Designing a minibinder against a Chloroflexota phage tail protein

The target is a phage tail protein from a Chloroflexota bacterium, possibly a single domain of it: MAFVDGNGSRFRIADVNGVARDLSAFITEVRGLPGARSLYEVTALGDSGARFNPSVDAVEFTLRGIYDDTTSAGVDVVLGALRYHTSPVVFEYAPSGFAASKPRYTGECWVRSYELASRAGGPVSWQATLQVEGVTTRIVGT

The starting binder: SSFPERVQKLFEENPPKAEVVEEVVEEFEREKPVDDINDFYDLLFIVDSGARGAGLSREEAMRLVDRLIEARNQ

Modelled complex:
């Protein structure tokens, strides 16, 4: 049995300008992806059968990491600005990194919160909660 | 530098505009300058992100992504 080392995981997200930002170097934890997909029945007028569509509102995930404010591409600038952004942005999570034959999970999300924590004797940390809009799609490269 | 890296740098230096994103897709259609599958997926993410940042709708951005996929598949 082989385990995937979490240090090899990658996460990227579009910033408010649509520029891709790889935040992996600042992230210590990704929790809640790919998450559960909710189904609900949709019946159209005149439809003779039940149809199921994925829910657009079920998945929330959490990022945690070490604070960084030293660049325009850093976590504070990217996530801080996204907190006020008025449209969802694309993201991608690769638990085994960007390697052939390994899965990536992509979707759209909103940043619901970005919170800092300061403690004596340790680095400043942060936590963000993000809400997936729609579905998370699994992609595997070959 | 790879094609996805060049596009990324272009968007970092100049916030994406719809015309520029279109030109990136057209260049890929002509030259297909990406051999590695992981670089190709990087390009897809960069273009999808840039299109949305340029104000294109989800549907418009997906059409650009589909053009990249189609061009790669012939």
């Amino acid at each position: 049995m082989a385990f995937v080392d979490g240090n090899g995981s990658r996460f990227r997200i579009a910033d408010v300008n649509g520029v891709a930002r790889d935040l992996s170097a600042f992230i210590t934890e990704v929790r809640g992806l790919p998450g559960a997909r909710s189904l609900y029945e949709v019946t159209a007028l005149g439809d003779s059968g039940a149809r199921f569509n994925p829910s657009v509102d079920a998945v929330e995930f959490t990022l945690r990491g070490i604070y960084d404010d030293t660049t325009s591409a850093g976590v504070d600038v990217v996530l801080g600005a996204l907190r006020y952004h008025t449209s969802p942005v694309v993201f991608e999570y690769a638990p085994s990194g960007f390697a052939a034959s390994k899965p990536r999970y992509t979707g759209e999300c909103w940043v619901r919160s970005y919170e800092l924590a300061s403690r004596a004797g340790g680095p400043v940390s942060w936590q963000a909660t993000l809400q997936v809009e729609g579905v998370t799609t699994r992609i595997v490269g070959t | 530098s790879s094609f996805p890296e060049r596009v990324q740098k272009l968007f970092e230096e100049n916030p994406p505009k719809a015309e520029v994103v279109e030109e990136v897709v057209e260049e890929f259609e002509r030259e297909k300058p990406v051999d590695d599958i992981n670089d190709f997926y990087d390009l897809l993410f960069i273009v999808d992100s840039g299109a949305r940042g340029a104000g294109l709708s989800r549907e418009e951005a997906m059409r650009l992504v589909d053009r990249l996929i189609e061009a790669r598949n012939q």

All structures and binding effects described here are computed predictions, and none has been measured.

1. What happens when the starting binder, our first parent, takes E12Q in helix 1 and I37V and R52E in helix 3? Result: predicted binding is far weaker, with no reliable placement on the target. The parent's E12 and R52 form salt bridges with target R21 and E108. Glutamine neutralizes one charge and glutamate reverses the other, probably repelling E108, though no replacement is tested alone.

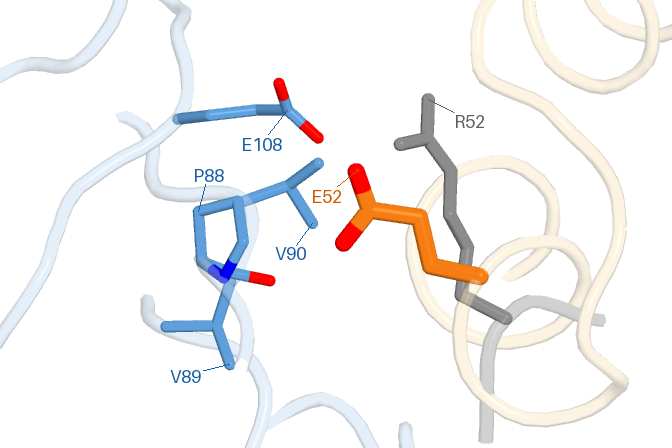
Binder R52E, with the old side chain gray, the new one orange, and target P88, V89, V90 and E108 blue. The close-ups each come from a single predicted structure, whose polar contacts are dashed; a bond that most other predictions lack is treated as absent in the text.

2. How does the binder fare with Q8L, N38A and F45N? Result: the modelled interaction gets much weaker, and its geometry becomes uncertain. In the parent's helix 3, F45 lies against target R12, I13, A20, V90, F91 and E92, a broad patch that small, polar asparagine is unlikely to cover. The other replacements remove side chains that hydrogen-bond to the target's A20 backbone and R104.

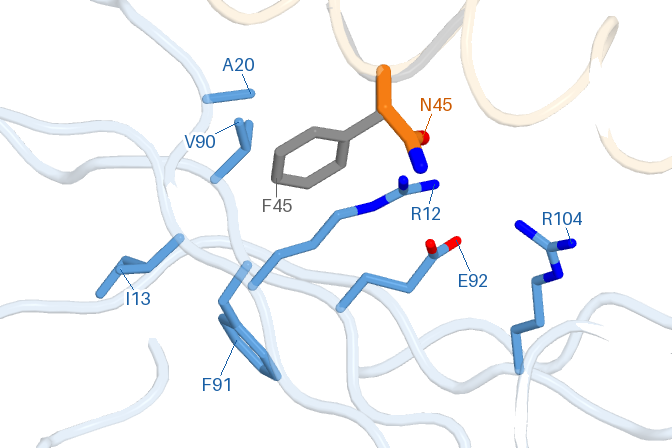
Binder F45N, laid onto the parent's pose, near target R12, I13, A20 and V90.

3. What about Q8V, S49Y and R52I? Result: this variant comes out far behind in the prediction and has no convincing fit. The parent's Q8 and S49 hydrogen-bond to the target backbone at A20 and G18. Valine cannot supply the first bond, tyrosine may crowd the second site, and isoleucine cannot pair with target E108.

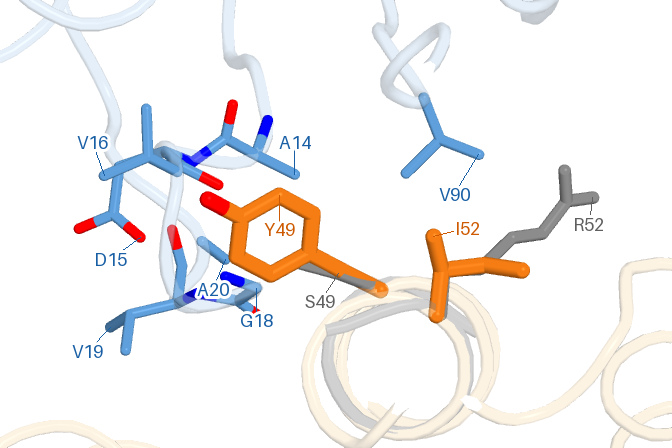
Binder S49Y and R52I, overlaid on the parent's pose, near target A14, G18 and V90.

4. Suppose the binder takes S2T in a loop, with I37L and G50A in helix 3? Result: predicted binding is stronger, and this variant becomes the parent. Where I37 only grazes target G141 and T142, L37 rests against target A100 and T142. Binder A50 keeps the backbone hydrogen bond to target G18 and may steady the helix, while T2 makes no lasting contact. Binder N38 gains a hydrogen bond to the target's A100 backbone, and binder S49 loses its bond to G18. The credit belongs to the set.

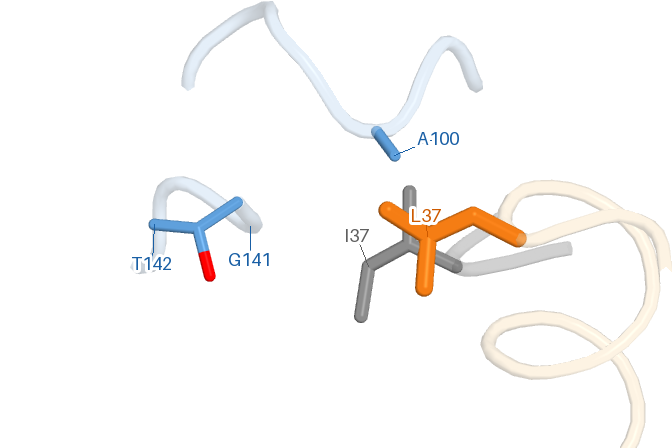
Binder I37L beside target A100, G141 and T142.

5. What follows from F45D and R52V, together with R58L in helix 4? Result: the modelled interaction gets far weaker, leaving no dependable arrangement. Both parent arginines form salt bridges with target E108, which neither replacement can do. Aspartate also puts a charge where the F45 ring covers partly hydrophobic surface, probably a costly exchange.

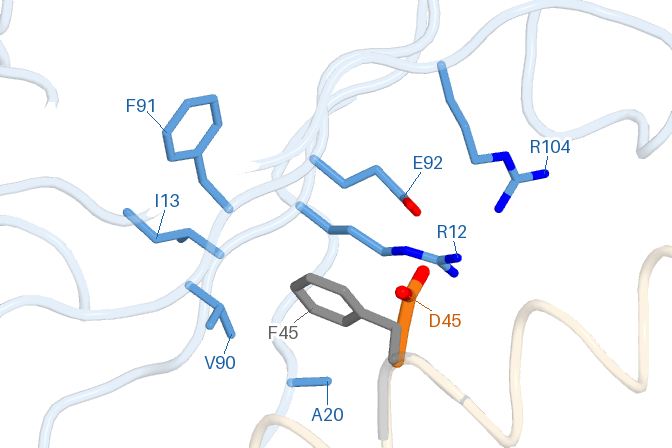
Binder F45D, laid onto the parent's pose, among target I13, A20, V90 and E92.

6. How do E12D, A50E and R52H compare with the parent? Result: they come out well behind in the prediction, with the binder's position unresolved. Aspartate keeps its charge but may fall short of target R21. Histidine, shorter than arginine and mostly neutral, seems a poor partner for target E108. The parent's A50 bonds through its backbone, so the role of A50E is unclear.

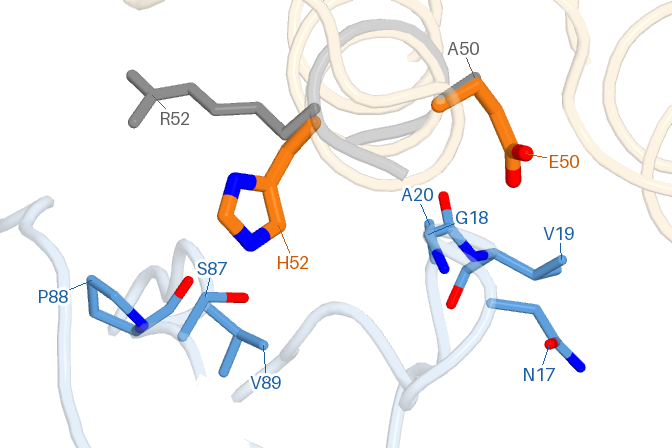
Binder R52H and A50E, overlaid on the parent's pose, near target N17, G18 and P88.

7. What if we combine Q8K, F28Y in helix 2, and Y41A? Result: predicted binding is much weaker, and no trustworthy complex emerges. The parent's Y41 leans on target A100 and G141, contact that alanine is probably too small to preserve. Lysine may also disturb the hydrogen bond from binder Q8 to target A20. Binder F28 has no steady contact to lose.

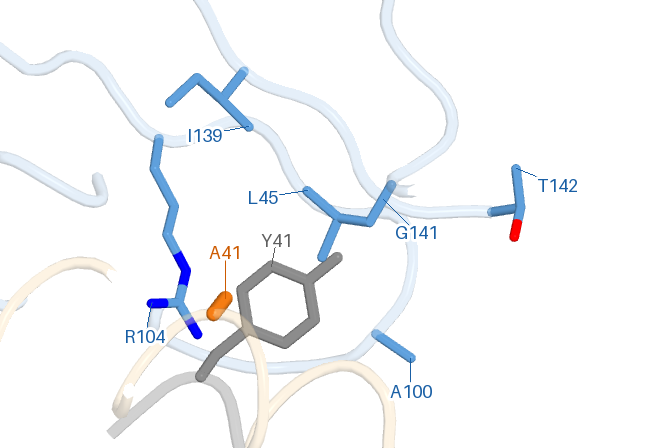
Binder Y41A near target A100, R104, I139 and G141.

8. Where do L37F, A50D and G53I, all in helix 3, leave the binder? Result: it falls far behind in the prediction and cannot be placed with confidence. A rigid ring may fit less well than leucine against target A100 and T142. The parent's G53 just brushes target N17 and G18, where branched isoleucine could lack room, and aspartate adds a charge beside the backbone bond to G18.

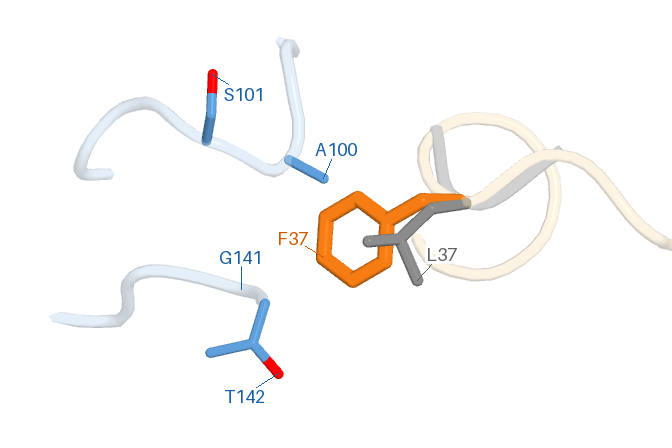
Binder L37F, laid onto the parent's pose, near target A100, S101, G141 and T142.

9. What comes of Q8V, Y41E and D42Q? Result: the modelled interaction gets weaker. Binder V8 only skims target V19 and A20, losing the hydrogen bond, while Q42 touches target R12 without the former salt bridge. Binder E41 trades tyrosine's contacts with target A100 and G141 for a salt bridge to target R104. Elsewhere, binder E12 gains packing against target R21, and binder N38 gains packing and a hydrogen bond with target F98. These gains apparently fail to repay the losses.

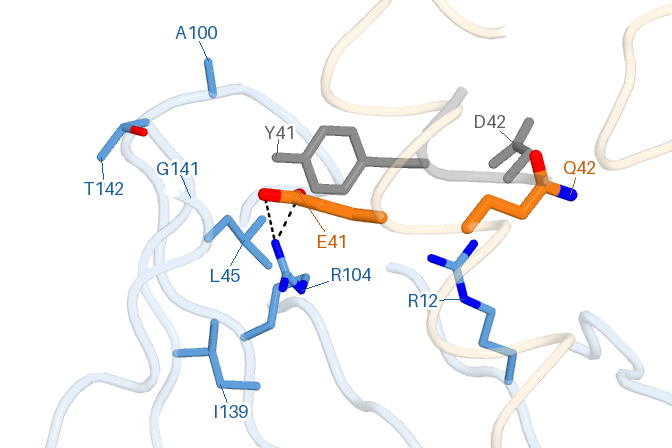
Binder Y41E and D42Q near target R12, A100, R104 and G141.

10. How does helix 3 respond to D42L, F45L and A50V? Result: predicted binding is far weaker, with no clear binding mode. Leucine cannot keep the salt bridge from binder D42 to target R12. At position 45 it remains hydrophobic but lacks the broad, flat ring, suggesting that shape matters there. Valine also favors helices less than alanine does.

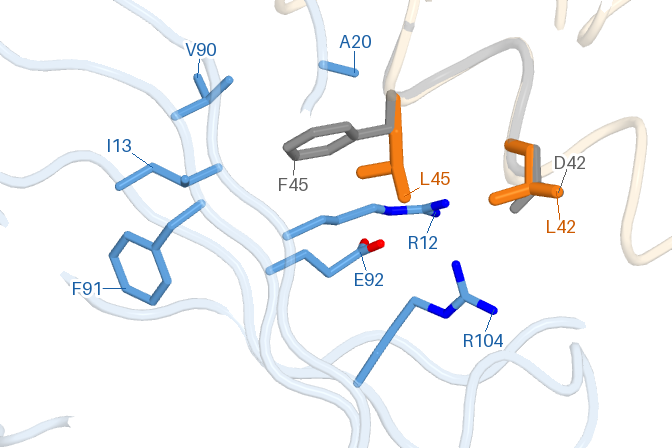
Binder F45L and D42L, overlaid on the parent's pose, near target R12, V90 and R104.

11. And F11A, I46V and R52M? Result: the modelled interaction weakens greatly, and the docking is uncertain. The parent's F11 and I46 make only glancing contact with target V19 and A20, though they may support the binder's fold. Methionine is long but uncharged, so losing the salt bridge to target E108 is a plausible cause.

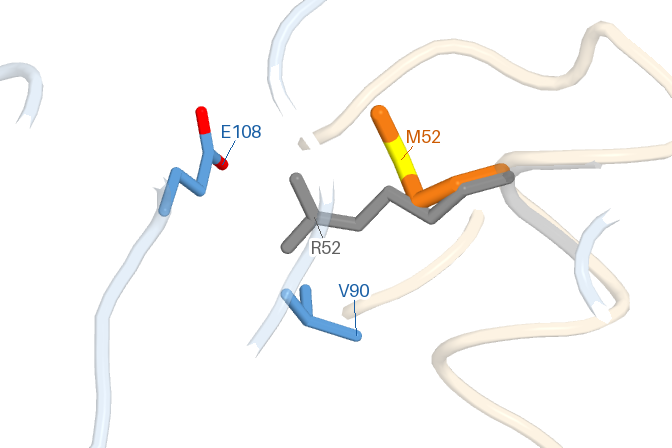
Binder R52M, laid onto the parent's pose, beside target V90 and E108.

12. What do D48L in helix 3 and D66E and E70D in helix 4 bring? Result: the variant comes out ahead in the prediction and becomes the parent. Binder D48 scarcely reaches target V90, whereas L48 settles against it. Matching a hydrophobic side chain to valine is the likeliest explanation, since neither helix 4 position steadily contacts the target, but the replacements are not tested separately.

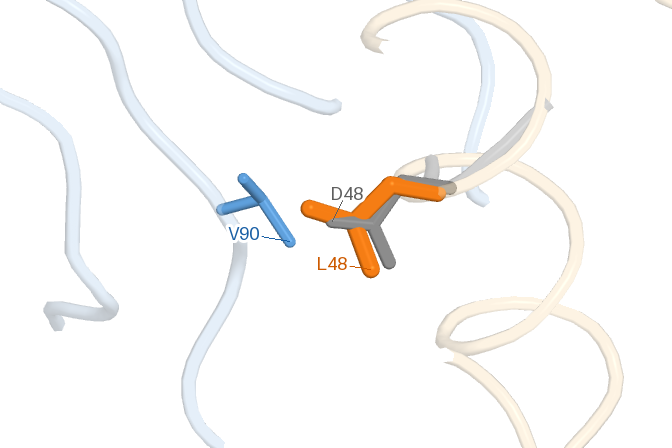
Binder D48L beside target V90.

13. What is the effect of E12L, L48M and A50I? Result: predicted binding is much weaker, without a credible bound arrangement. Leucine cannot form the parent's salt bridge with target R21. Flexible methionine may sit less snugly on target V90, and branched isoleucine may disturb the backbone bond to target G18. Keeping binder F45 and R52 is evidently not enough.

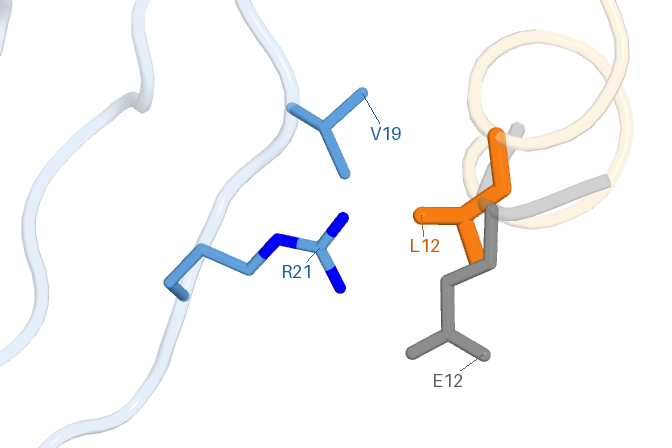
Binder E12L near target V19 and R21.

14. How about D42Y, S49A and A50Y? Result: predicted binding is essentially unchanged, and the parent stays. Binder Y42 loses the salt bridge and merely grazes target R12, A49 makes light contact much as serine does, and Y50 keeps the backbone bond to target G18. Binder P16 and I46 gain packing against target N17 and A20, while binder F45 loses it against target I13. Position 50 can therefore hold a large side chain, and the lost bridge seems dispensable or compensated.

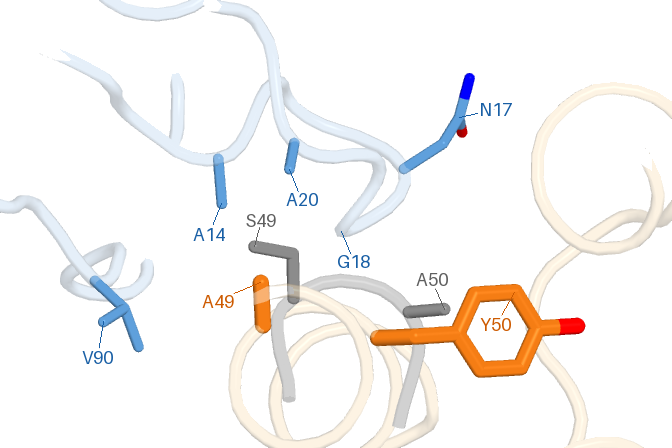
Binder S49A and A50Y near target A14, N17, G18, A20 and V90.

15. What happens with F45D, S49Y and R52K? Result: the variant lands far behind in the prediction, with no settled orientation. Aspartate again replaces the central ring, and tyrosine adds bulk near target A14 and G18. Lysine keeps a positive charge for target E108, but in this company we cannot tell whether it could stand in for arginine.

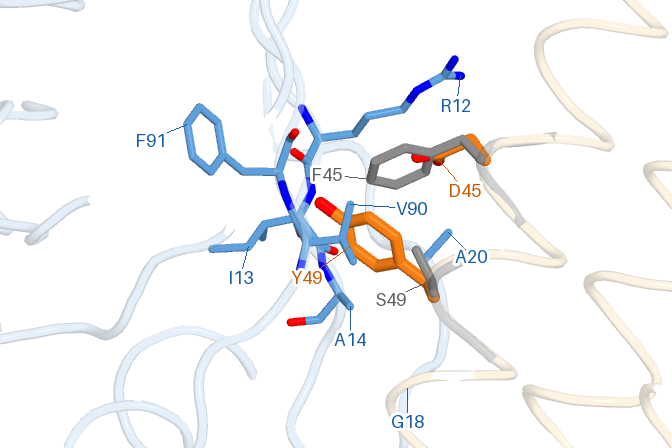
Binder F45D and S49Y, overlaid on the parent's pose, near target I13, A14, G18 and V90.

16. Where do Q8M, A50K and R52L lead? Result: the modelled interaction gets far weaker, and the complex is poorly defined. Methionine cannot donate glutamine's hydrogen bond to target A20. Leucine might still meet target V90, as the parent's R52 does, but cannot bridge to target E108. The contacts do not reveal what A50K contributes.

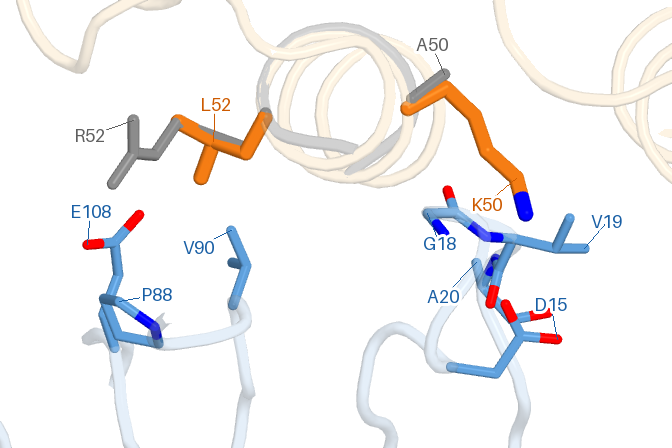
Binder R52L and A50K, laid onto the parent's pose, near target G18, V90 and E108.

The best design overall is variant 12, which carries S2T, I37L, D48L, G50A, D66E and E70D. Its predicted binding is stronger than the starting binder's, and its interface is modelled with confidence.

Its sequence: STFPERVQKLFEENPPKAEVVEEVVEEFEREKPVDDLNDFYDLLFIVLSAARGAGLSREEAMRLVERLIDARNQ

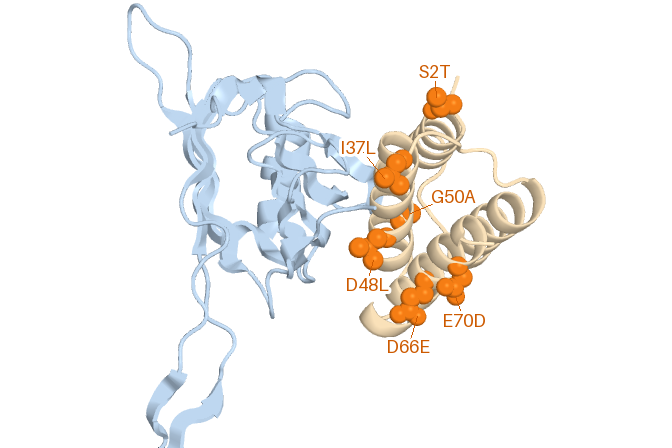
The final complex, with the target pale blue, the binder pale orange and side chains that differ from the start as orange spheres.

What, then, does this target want? The predictions favor an interface built on binder helix 3, with aromatic F45 covering the target's strands around I13, A20 and V90, and long, positive R52 reaching target E108. They favor leucine at binder 37, against target A100 and T142, and at binder 48, against target V90. Binder Y41 adds a ring against target R104 and G141. Polar Q8 and N38 on the binder hydrogen-bond to the target backbone, while acidic E12 and D42 pair with target R21 and R12, although D42 appears negotiable. Binder position 50 bonds through its backbone and accommodates glycine, alanine or tyrosine.

The predictions argue against removing the ring at binder 45 or 41, or giving up binder R52, E12 or Q8. Every variant that does so falls behind, though each carries several replacements, so the cost of any single one remains an inference.